A minibinder for the G domain of Obg, one mutant at a time

Let's begin with the surface the binder covers. Our target is the OBG-type G domain of the GTPase Obg from Chlorobaculum parvum, and the site is a broad patch of strands, loops and a stretch of helix, mixing hydrophobic side chains, charges and exposed backbone. The structures are all models, so every effect on binding is a prediction rather than a measurement.

Here is the target: ADVGLVGFPNAGKSTLISVFSAARPKIADYPFTTLVPNLGIVRYDDYKSFVMADIPGIIEGAAEGRGLGIQFLRHIQRTKTLLVMVPSDSADIAAEYATLLRELEKFDASLLSKPRLAVITKMDIAPEDFAIPELEPGIKVIAISSVAGQGLKALKDELWRQIS

And here is our starting binder, 76 residues with three helices: MTEKERRLFENVRHIVKFLADVMVIIKYLHPDATDEQMEELMKHFVDQVLEQYDPELLPYADEFFEIMIERYRELQ

Co-folded model of the target and the binder:
């Protein structure tokens, strides 16, 4: 993937993929598997696109019943940037962010060397006095609401900038 | 082909090469999948990308399938 999504199940990953994607190829109709990475093909302009995929879902599926092969790790390493997603209604946004980085590190410490940015999702339900906490020095943080369509262009522009 | 078609073609080429990477993951998770099953799935991915993303490139579906297969085998 060009962009790997990192976040807990309620972080809005599927919603973001749905809102961003021009194409979402699926294999659910094939008889030997329903396992598909949750992915989308995002159109940036007429001739520019990128692929977005849910990284923890891919990692979890690979780890549960099989050892990690070097070819599998090489595919994960081709991810250009990570988008770490934390919803605005998290009980502790900074702690959730840190937990997500620890889960990535447990899988493969080299993932922490990849460029990353953070997005705070579900801003439509955030209180008026909501303040984005400090997550880590130098990290770019973008606030979005996929439901309200807020912040999505800024996020798409920044993702394109990091992967191009 | 036209210049517009060439630019669209190169964009879709990138997409199908990425999908070849996904096919390697699928084979890893399902090692019992036959070569025929993997090829049928690749054709399905190509058709879905073209139908959903760039339907004017549907005449090139076989060429994108060959690109995807070649990349998949290179990654093995």
């Amino acid at each position: 993937a060009d962009v790997g999504l990192v976040g807990f199940p309620n972080a809005g990953k599927s919603t973001l993929i749905s809102v961003f994607s021009a194409a979402r190829p699926k294999i659910a109709d094939y008889p030997f598997t329903t396992l598909v990475p949750n992915l989308g093909i995002v159109r940036y302009d007429d001739y520019k696109s990128f692929v977005m995929a849910d990284i923890p879902g891919i990692i979890e599926g690979a780890a549960e019943g099989r050892g990690l092969g070097i070819q599998f790790l090489r595919h994960i390493q081709r991810t250009k940037t990570l988008l770490v997603m934390v919803p605005s209604d998290s009980a502790d946004i900074a702690a959730e962010y840190a937990t997500l980085l620890r889960e990535l590190e447990k899988f493969d410490a080299s993932l922490l060397s990849k460029p990353r940015l953070a997005v705070i999702t579900k801003m439509d339900i955030a209180p008026e006095d909501f303040a984005i906490p400090e997550l880590e020095p130098g990290i770019k943080v973008i606030a979005i609401s996929s439901v309200a369509g807020q912040g999505l262009k800024a996020l798409k522009d920044e993702l394109w900038r990091q992967i191009s | 082909m036209t210049e517009k078609e060439r630019r669209l073609f190169e964009n879709v080429r990138h997409i199908v090469k990425f999908l070849a990477d996904v096919m390697v993951i699928i084979k890893y998770l399902h090692p019992d999948a036959t070569d025929e099953q993997m090829e049928e799935l690749m054709k399905h991915f190509v058709d879905q990308v073209l139908e959903q993303y760039d339907p004017e490139l549907l005449p090139y579906a076989d060429e994108f399938f060959e690109i995807m297969i070649e990349r998949y085998r290179e990654l093995q």

Mutations are always in the binder, and each mutant is built on the best design so far and compared with it.

We start in helix 1 with Val24→Ile, where the valine has no steady contact with the target. With this mutation, the complex is predicted to hold about as before. The isoleucine reaches target Gln71, apparently too small an addition to matter, so we keep the starting design.

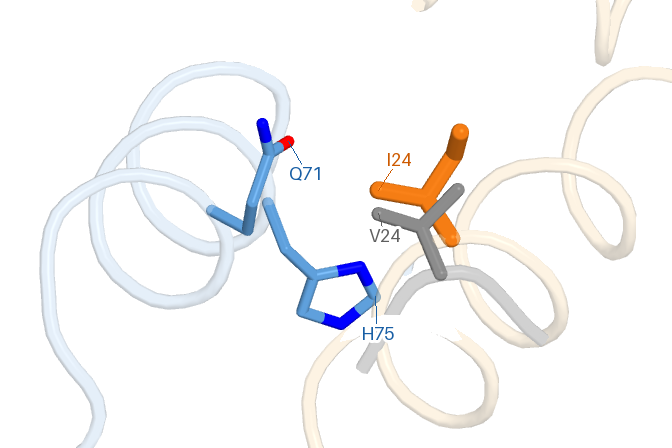
Val24→Ile near target Gln71 and His75, with the old side chain in gray, the new one in orange and target residues in blue. Throughout, dashed lines are the polar contacts of just the one model drawn; the description keeps to bonds found in a majority of the models.

In helix 3, Leu75→Tyr replaces a leucine that only grazes target Gln71 and Arg78. Set against the best design so far, the mutant roughly matches it in predicted binding. The tyrosine rests on target Gln71 and hydrogen-bonds to it through the binder's backbone, but this edge may contribute little.

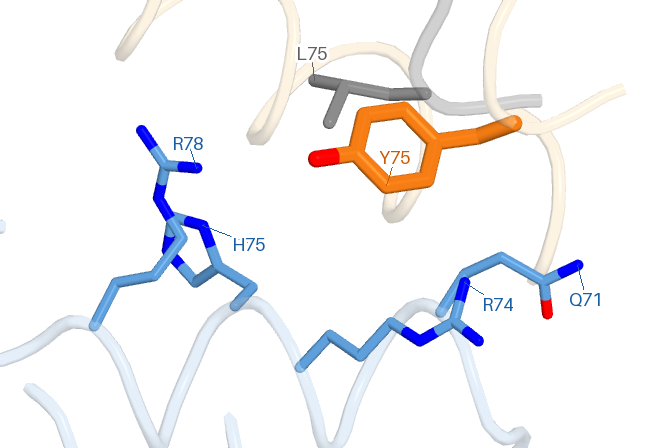
Leu75→Tyr with target Gln71, Arg74, His75 and Arg78.

Tyr28→Thr removes a helix 1 ring that lies against target Ala62 and Arg66 and hydrogen-bonds to the backbone of Gly67. This leaves an about equally good binder in the model. Threonine merely brushes target Gln71, which suggests the ring's contacts are dispensable.

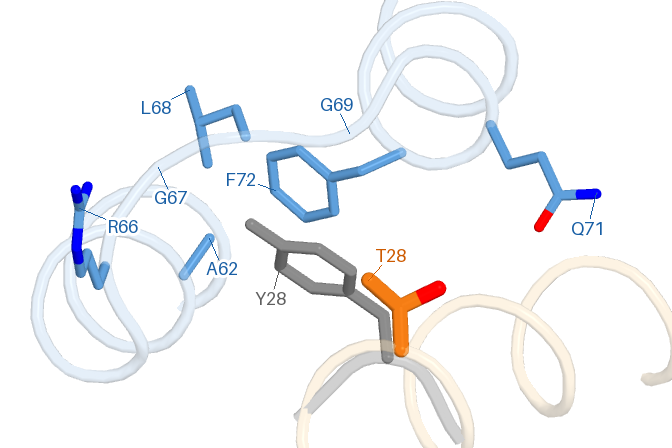
Tyr28→Thr with target Ala62, Arg66, Gly67 and Gln71.

Near the start of helix 1, Arg7→Val changes a residue that leans on target Tyr47. The binder is expected to be neither tighter nor looser. Valine still meets that ring, so the contact probably needs no positive charge.

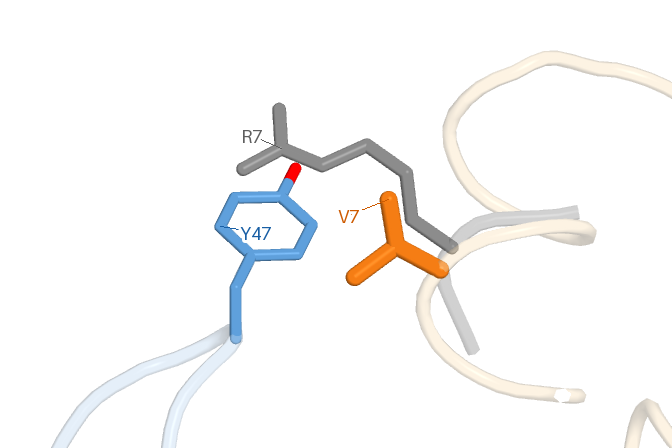
Arg7→Val beside target Tyr47.

Gln76→Asn shortens the binder's terminal residue, which just reaches target Gln71. After this mutation, computed affinity is about level with the best design so far. Asparagine has no steady partner, but there was presumably little to lose.

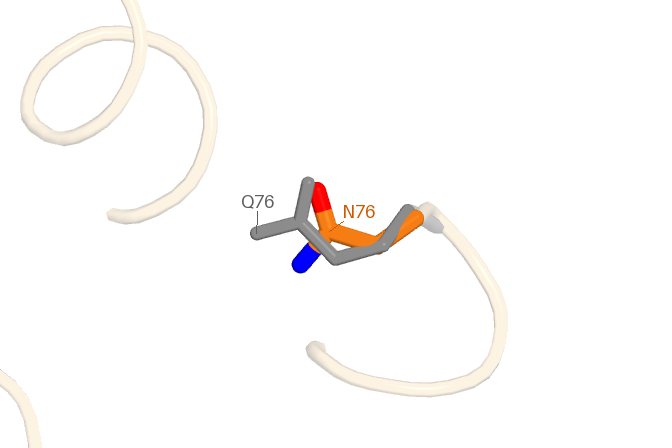
Gln76→Asn, with no target residue close enough to be drawn.

Now consider a pair in helix 1, Ile25→Glu + Leu29→Met. The isoleucine sits against target Ile58, Phe72 and His75, and the leucine against target Leu35 and Ala62. With both mutations, the modelled complex stays about as strong. Glutamate hydrogen-bonds to the backbone of target His75, while methionine touches target Leu35, Gln71 and Phe72. Gains and losses may cancel, though we cannot separate them.

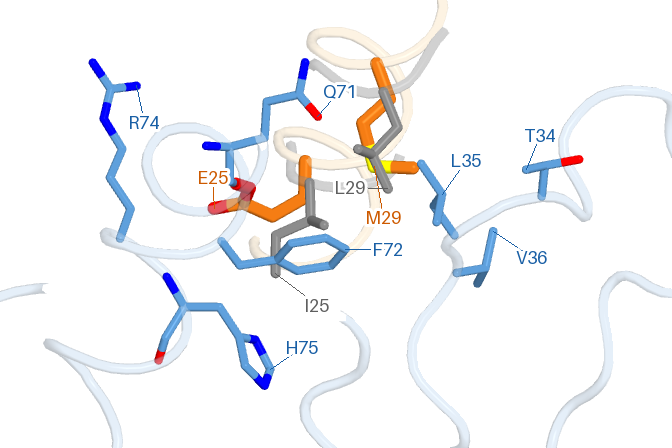
Ile25→Glu + Leu29→Met with target Leu35, Gln71, Phe72 and His75.

Arg7→Lys returns us to the arginine on target Tyr47, this time preserving the charge. In predicted binding, the mutant ties with the best design so far. Lysine touches the same ring, as valine did, so this position seems tolerant.

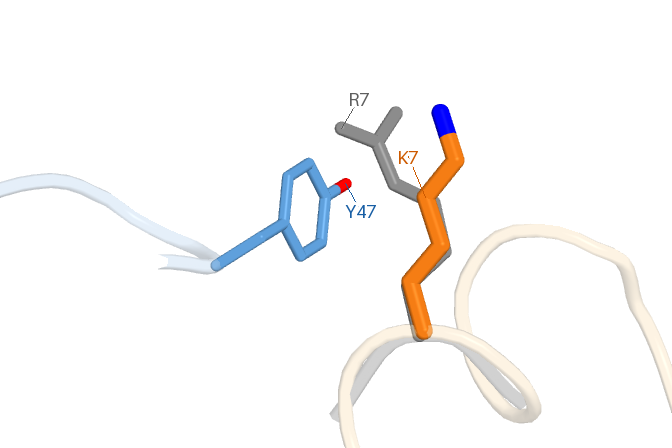
Arg7→Lys beside target Tyr47.

At the end of helix 2 we have Tyr53→Trp. The tyrosine contacts target Ala22, Ala23, Ile41 and Arg43, and its backbone hydrogen-bonds to that arginine. The mutation leaves a slightly weaker binder in the prediction. Tryptophan keeps those contacts and adds target Val42 and Ser49, but binder Leu41 and Val49 lose touch with target Ile27 and Ile41, respectively. Perhaps the bulkier ring nudges the helix away.

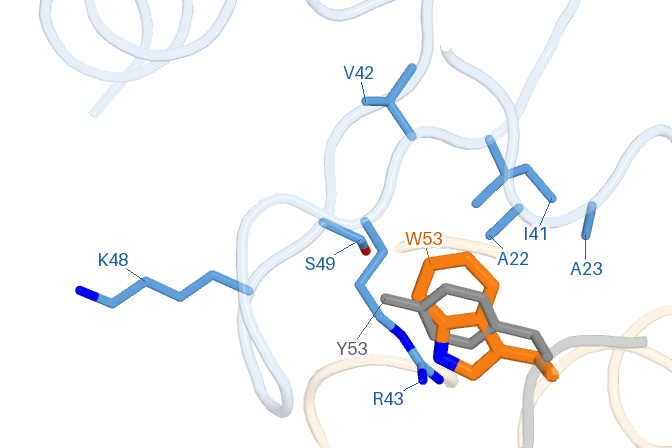
Tyr53→Trp with target Ala22, Ala23, Ile41, Val42, Arg43 and Ser49.

Earlier in that helix, Gln37→Val replaces a glutamine lying on target Phe32. We expect a binder neither tighter nor looser than the best design so far. Valine lies on the same ring, and being more hydrophobic seems to earn it nothing.

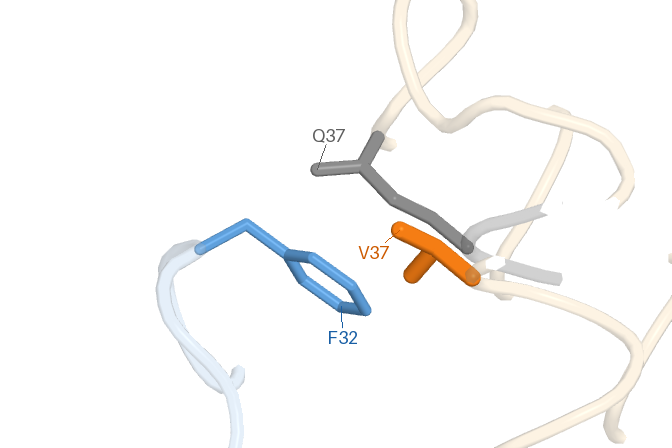
Gln37→Val beside target Phe32.

Gln52→Trp, also in helix 2, changes a glutamine that touches target Ala23 and hydrogen-bonds to the backbone of Arg24. After this mutation, the binder shows a loss in predicted affinity. It cannot be placed reliably on the target, so we have no new contacts to read. Plausibly, a large ring cannot reproduce the slender amide's fit against the backbone.

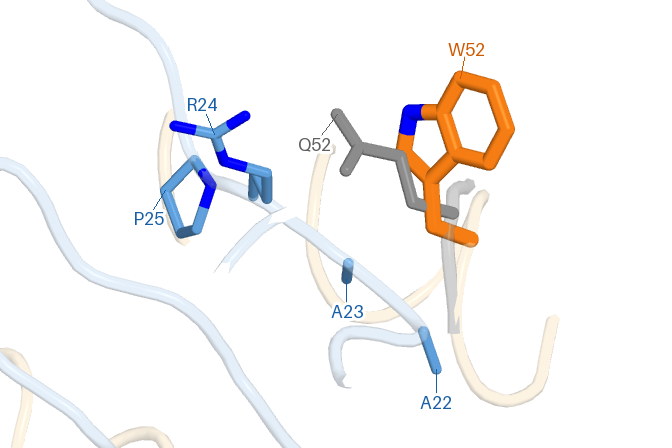
Gln52→Trp with target Ala22, Ala23, Arg24 and Pro25.

One helical turn away is Gln48→Tyr. This glutamine lies along target Pro25 and Lys26 and hydrogen-bonds to the lysine's backbone. Owing to the mutation, the complex is predicted to weaken greatly. Again the binding geometry is too uncertain to interpret, but a rigid ring may both break the hydrogen bond and crowd the target loop.

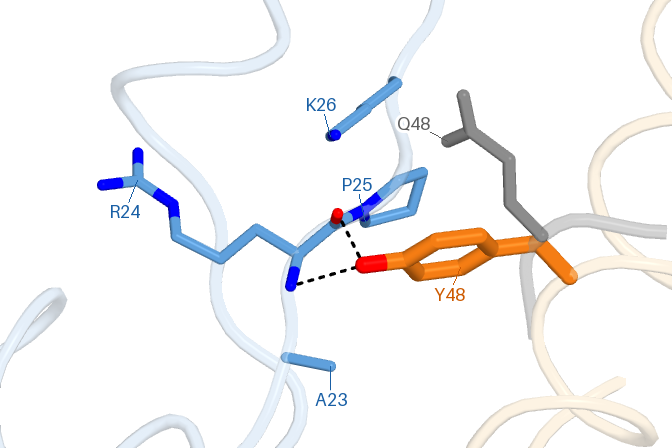
Gln48→Tyr with target Ala23, Arg24, Pro25 and Lys26.

Still working from the starting design, we take Ile25→Tyr + Leu75→Val. The isoleucine contacts target Ile58, Phe72 and His75, while the leucine skims target Gln71 and Arg78. The pair leaves an about equally good binder by computation. Tyrosine meets target Pro37, Gln71 and Phe72 and hydrogen-bonds to the backbone of Leu35, while valine stays at the fringe. It looks like an even exchange of contacts.

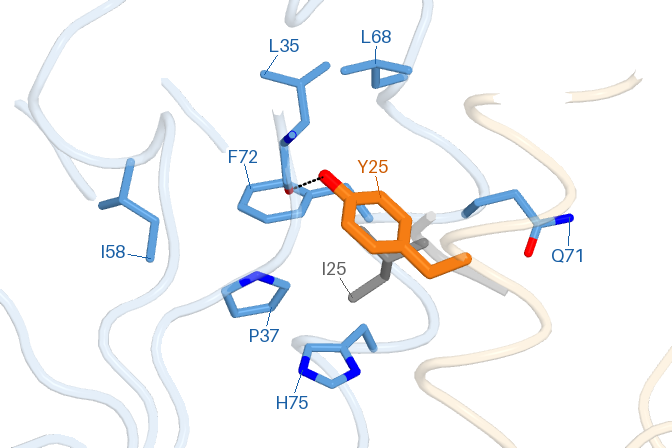
Ile25→Tyr with target Leu35, Pro37, Ile58, Gln71, Phe72 and His75.

His30→Ser + Leu75→Ala changes that same leucine along with a histidine that rests on target Phe32, in the loop after helix 1. Predicted binding is neither appreciably tighter nor looser. Serine hydrogen-bonds to the backbone of target Phe32 and Thr34, and the alanine's backbone bonds to target Arg74. These bonds may only repay the cost of lost packing and displaced water.

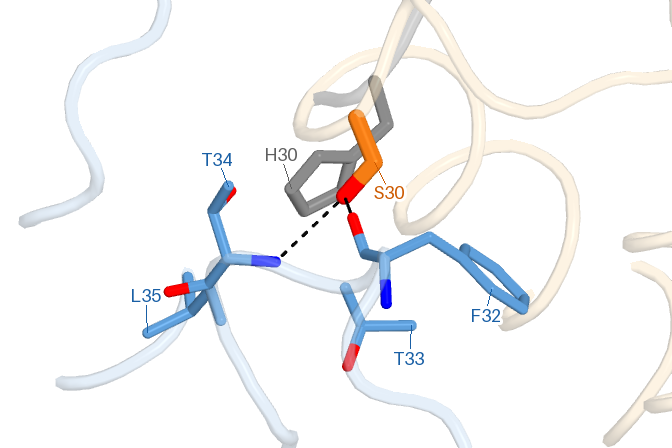
His30→Ser with target Phe32, Thr33, Thr34 and Leu35.

Lys4→Trp replaces another helix 1 residue leaning on target Tyr47. After this mutation, modelled affinity is on a par with the best design so far, still our starting sequence. Tryptophan keeps the same partner, so a bigger surface here apparently adds little.

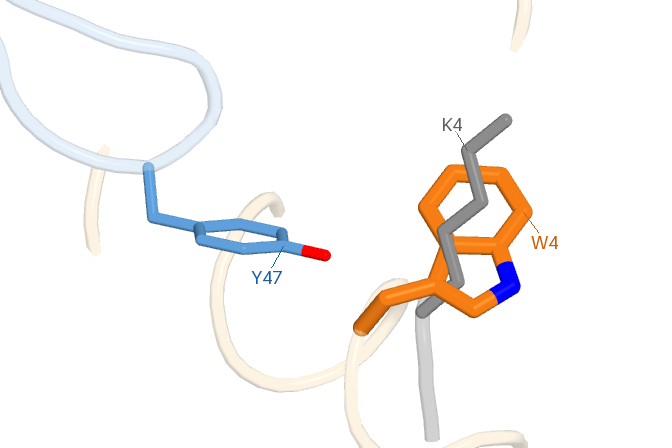
Lys4→Trp beside target Tyr47.

Tyr53→His takes us back to the tyrosine against target Ala22, Ala23, Ile41 and Arg43. Owing to this mutation, the complex is predicted to strengthen greatly, and we carry it forward. Histidine gives up the alanines and the isoleucine, keeps the packing and backbone bond with target Arg43, and adds side-chain hydrogen bonds to target Arg43 and Ser49. Nearby, binder Ile15 now reaches that serine too. Recall that tryptophan touched more and fared slightly worse: this spot seems to prefer a compact ring with well-placed polar atoms.

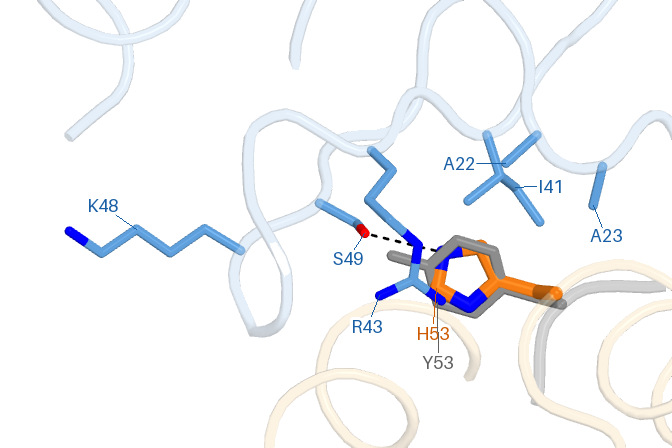
Tyr53→His with target Ala22, Ala23, Ile41, Arg43 and Ser49.

On that design we make His30→Asn + Asp32→Gln, both in the loop after helix 1. The histidine touches target Phe32, and the aspartate has no lasting partner. Owing to the pair, the modelled complex strengthens, and both mutations stay. Asparagine contacts target Phe32 and Thr33 and hydrogen-bonds to the backbone of Thr34 and Leu35, while glutamine bonds to the backbone of target Phe32. Amides both donate and accept hydrogen bonds, which may suit this exposed loop. But serine at position 30 also bonded to the backbone without a gain, and we cannot credit either mutation alone.

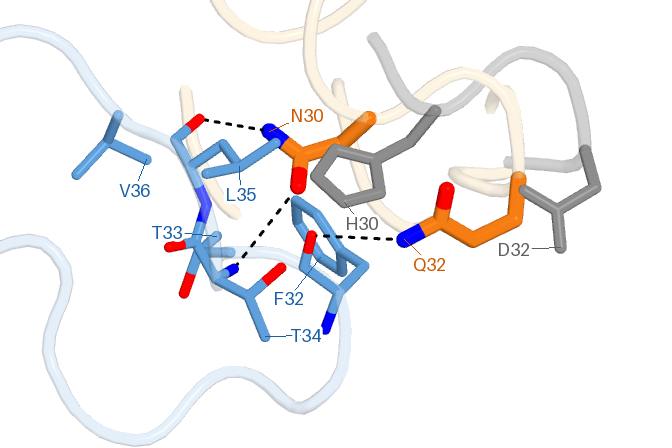
His30→Asn + Asp32→Gln with target Phe32, Thr33, Thr34, Leu35 and Val36.

In the middle of helix 1, Phe18→Glu replaces a ring that now touches target Ala1, Asp2, Val51 and Lys80. Set against the best design so far, this mutant is predicted to outperform it, and we keep it. Glutamate forms a salt bridge with target Lys80 and a hydrogen bond to the backbone of Ala1, while still touching Val51. Those attractions probably outweigh the repulsion from nearby target Asp2.

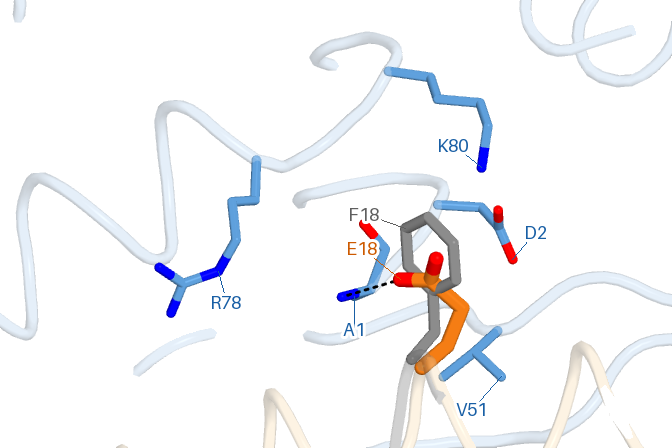
Phe18→Glu with target Ala1, Asp2, Val51, Arg78 and Lys80.

Arg7→Leu + Phe45→Val changes the arginine on target Tyr47 and a helix 2 ring on target Pro25 and Ile27. The pair leaves an about equally good binder in the prediction and is not carried forward. Leucine holds on to target Tyr47, while valine retains only Pro25. New contacts elsewhere, such as binder Met38 on target Phe32, may compensate.

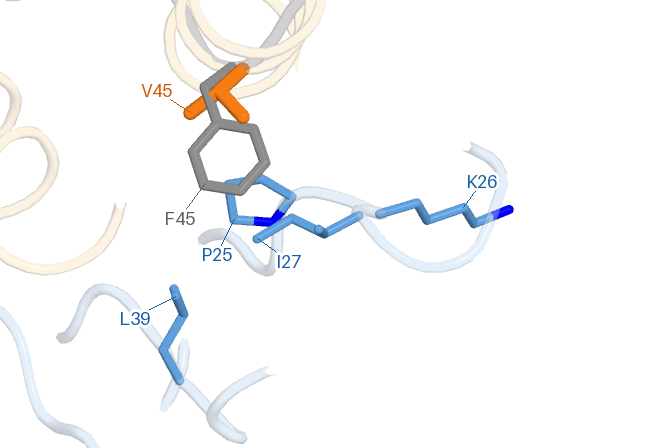
Phe45→Val with target Pro25, Lys26, Ile27 and Leu39.

Ile15→Phe enlarges a helix 1 residue sitting on Ile41 and Ser49 in the target's strands. By computation, this likely makes a looser binder than the best design so far, so the isoleucine stays. Phenylalanine has the same partners, but binder His14 loses its hydrogen bond to target Asp2, and binder Glu18 no longer rests against target Ala1. The extra bulk may shift the helix.

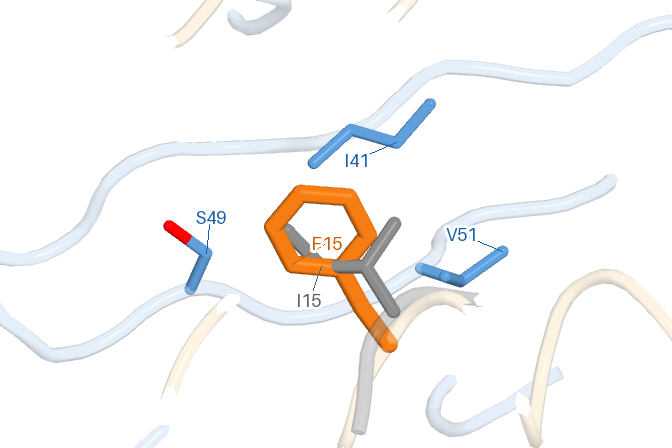
Ile15→Phe with target Ile41, Ser49 and Val51.

The best design overall therefore carries Phe18→Glu + His30→Asn + Asp32→Gln + Tyr53→His. It is predicted to bind far better than the start, with a confidently modelled interface.

Here is its sequence: MTEKERRLFENVRHIVKELADVMVIIKYLNPQATDEQMEELMKHFVDQVLEQHDPELLPYADEFFEIMIERYRELQ

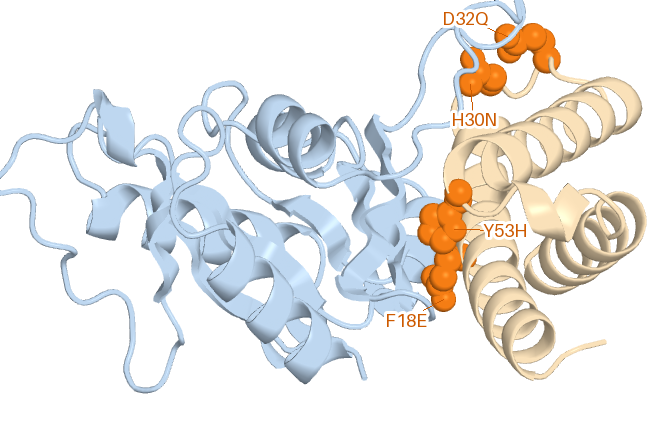
The whole final complex, with the target in pale blue, the binder in pale orange and the side chains that differ from the start as orange spheres.

So what does this target want from a binder? The predictions favor well-fitted polar side chains around a hydrophobic middle. The clearest case is histidine at binder position 53, hydrogen-bonding to target Arg43 and Ser49. They also favor glutamate at binder position 18, facing target Lys80, and asparagine and glutamine together at 30 and 32, along the target backbone from Phe32 to Leu35. Binder Gln48 and Gln52 appear worth keeping for their bonds to the backbone of target Lys26 and Arg24. In the middle, binder Ile15, Leu19 and Val22 cover target Ile41, Val51 and Leu39, though only position 15 was varied.

The predictions argue against putting bulky aromatics at binder positions 15, 52 and especially 48, and mildly against enlarging the ring at 53. Positions 4, 7, 24, 28, 37, 75 and 76 tolerate the mutations tried but offer no predicted gain. On this surface, the models reward a side chain whose size and polarity fit its partners more than one that simply touches more of the target.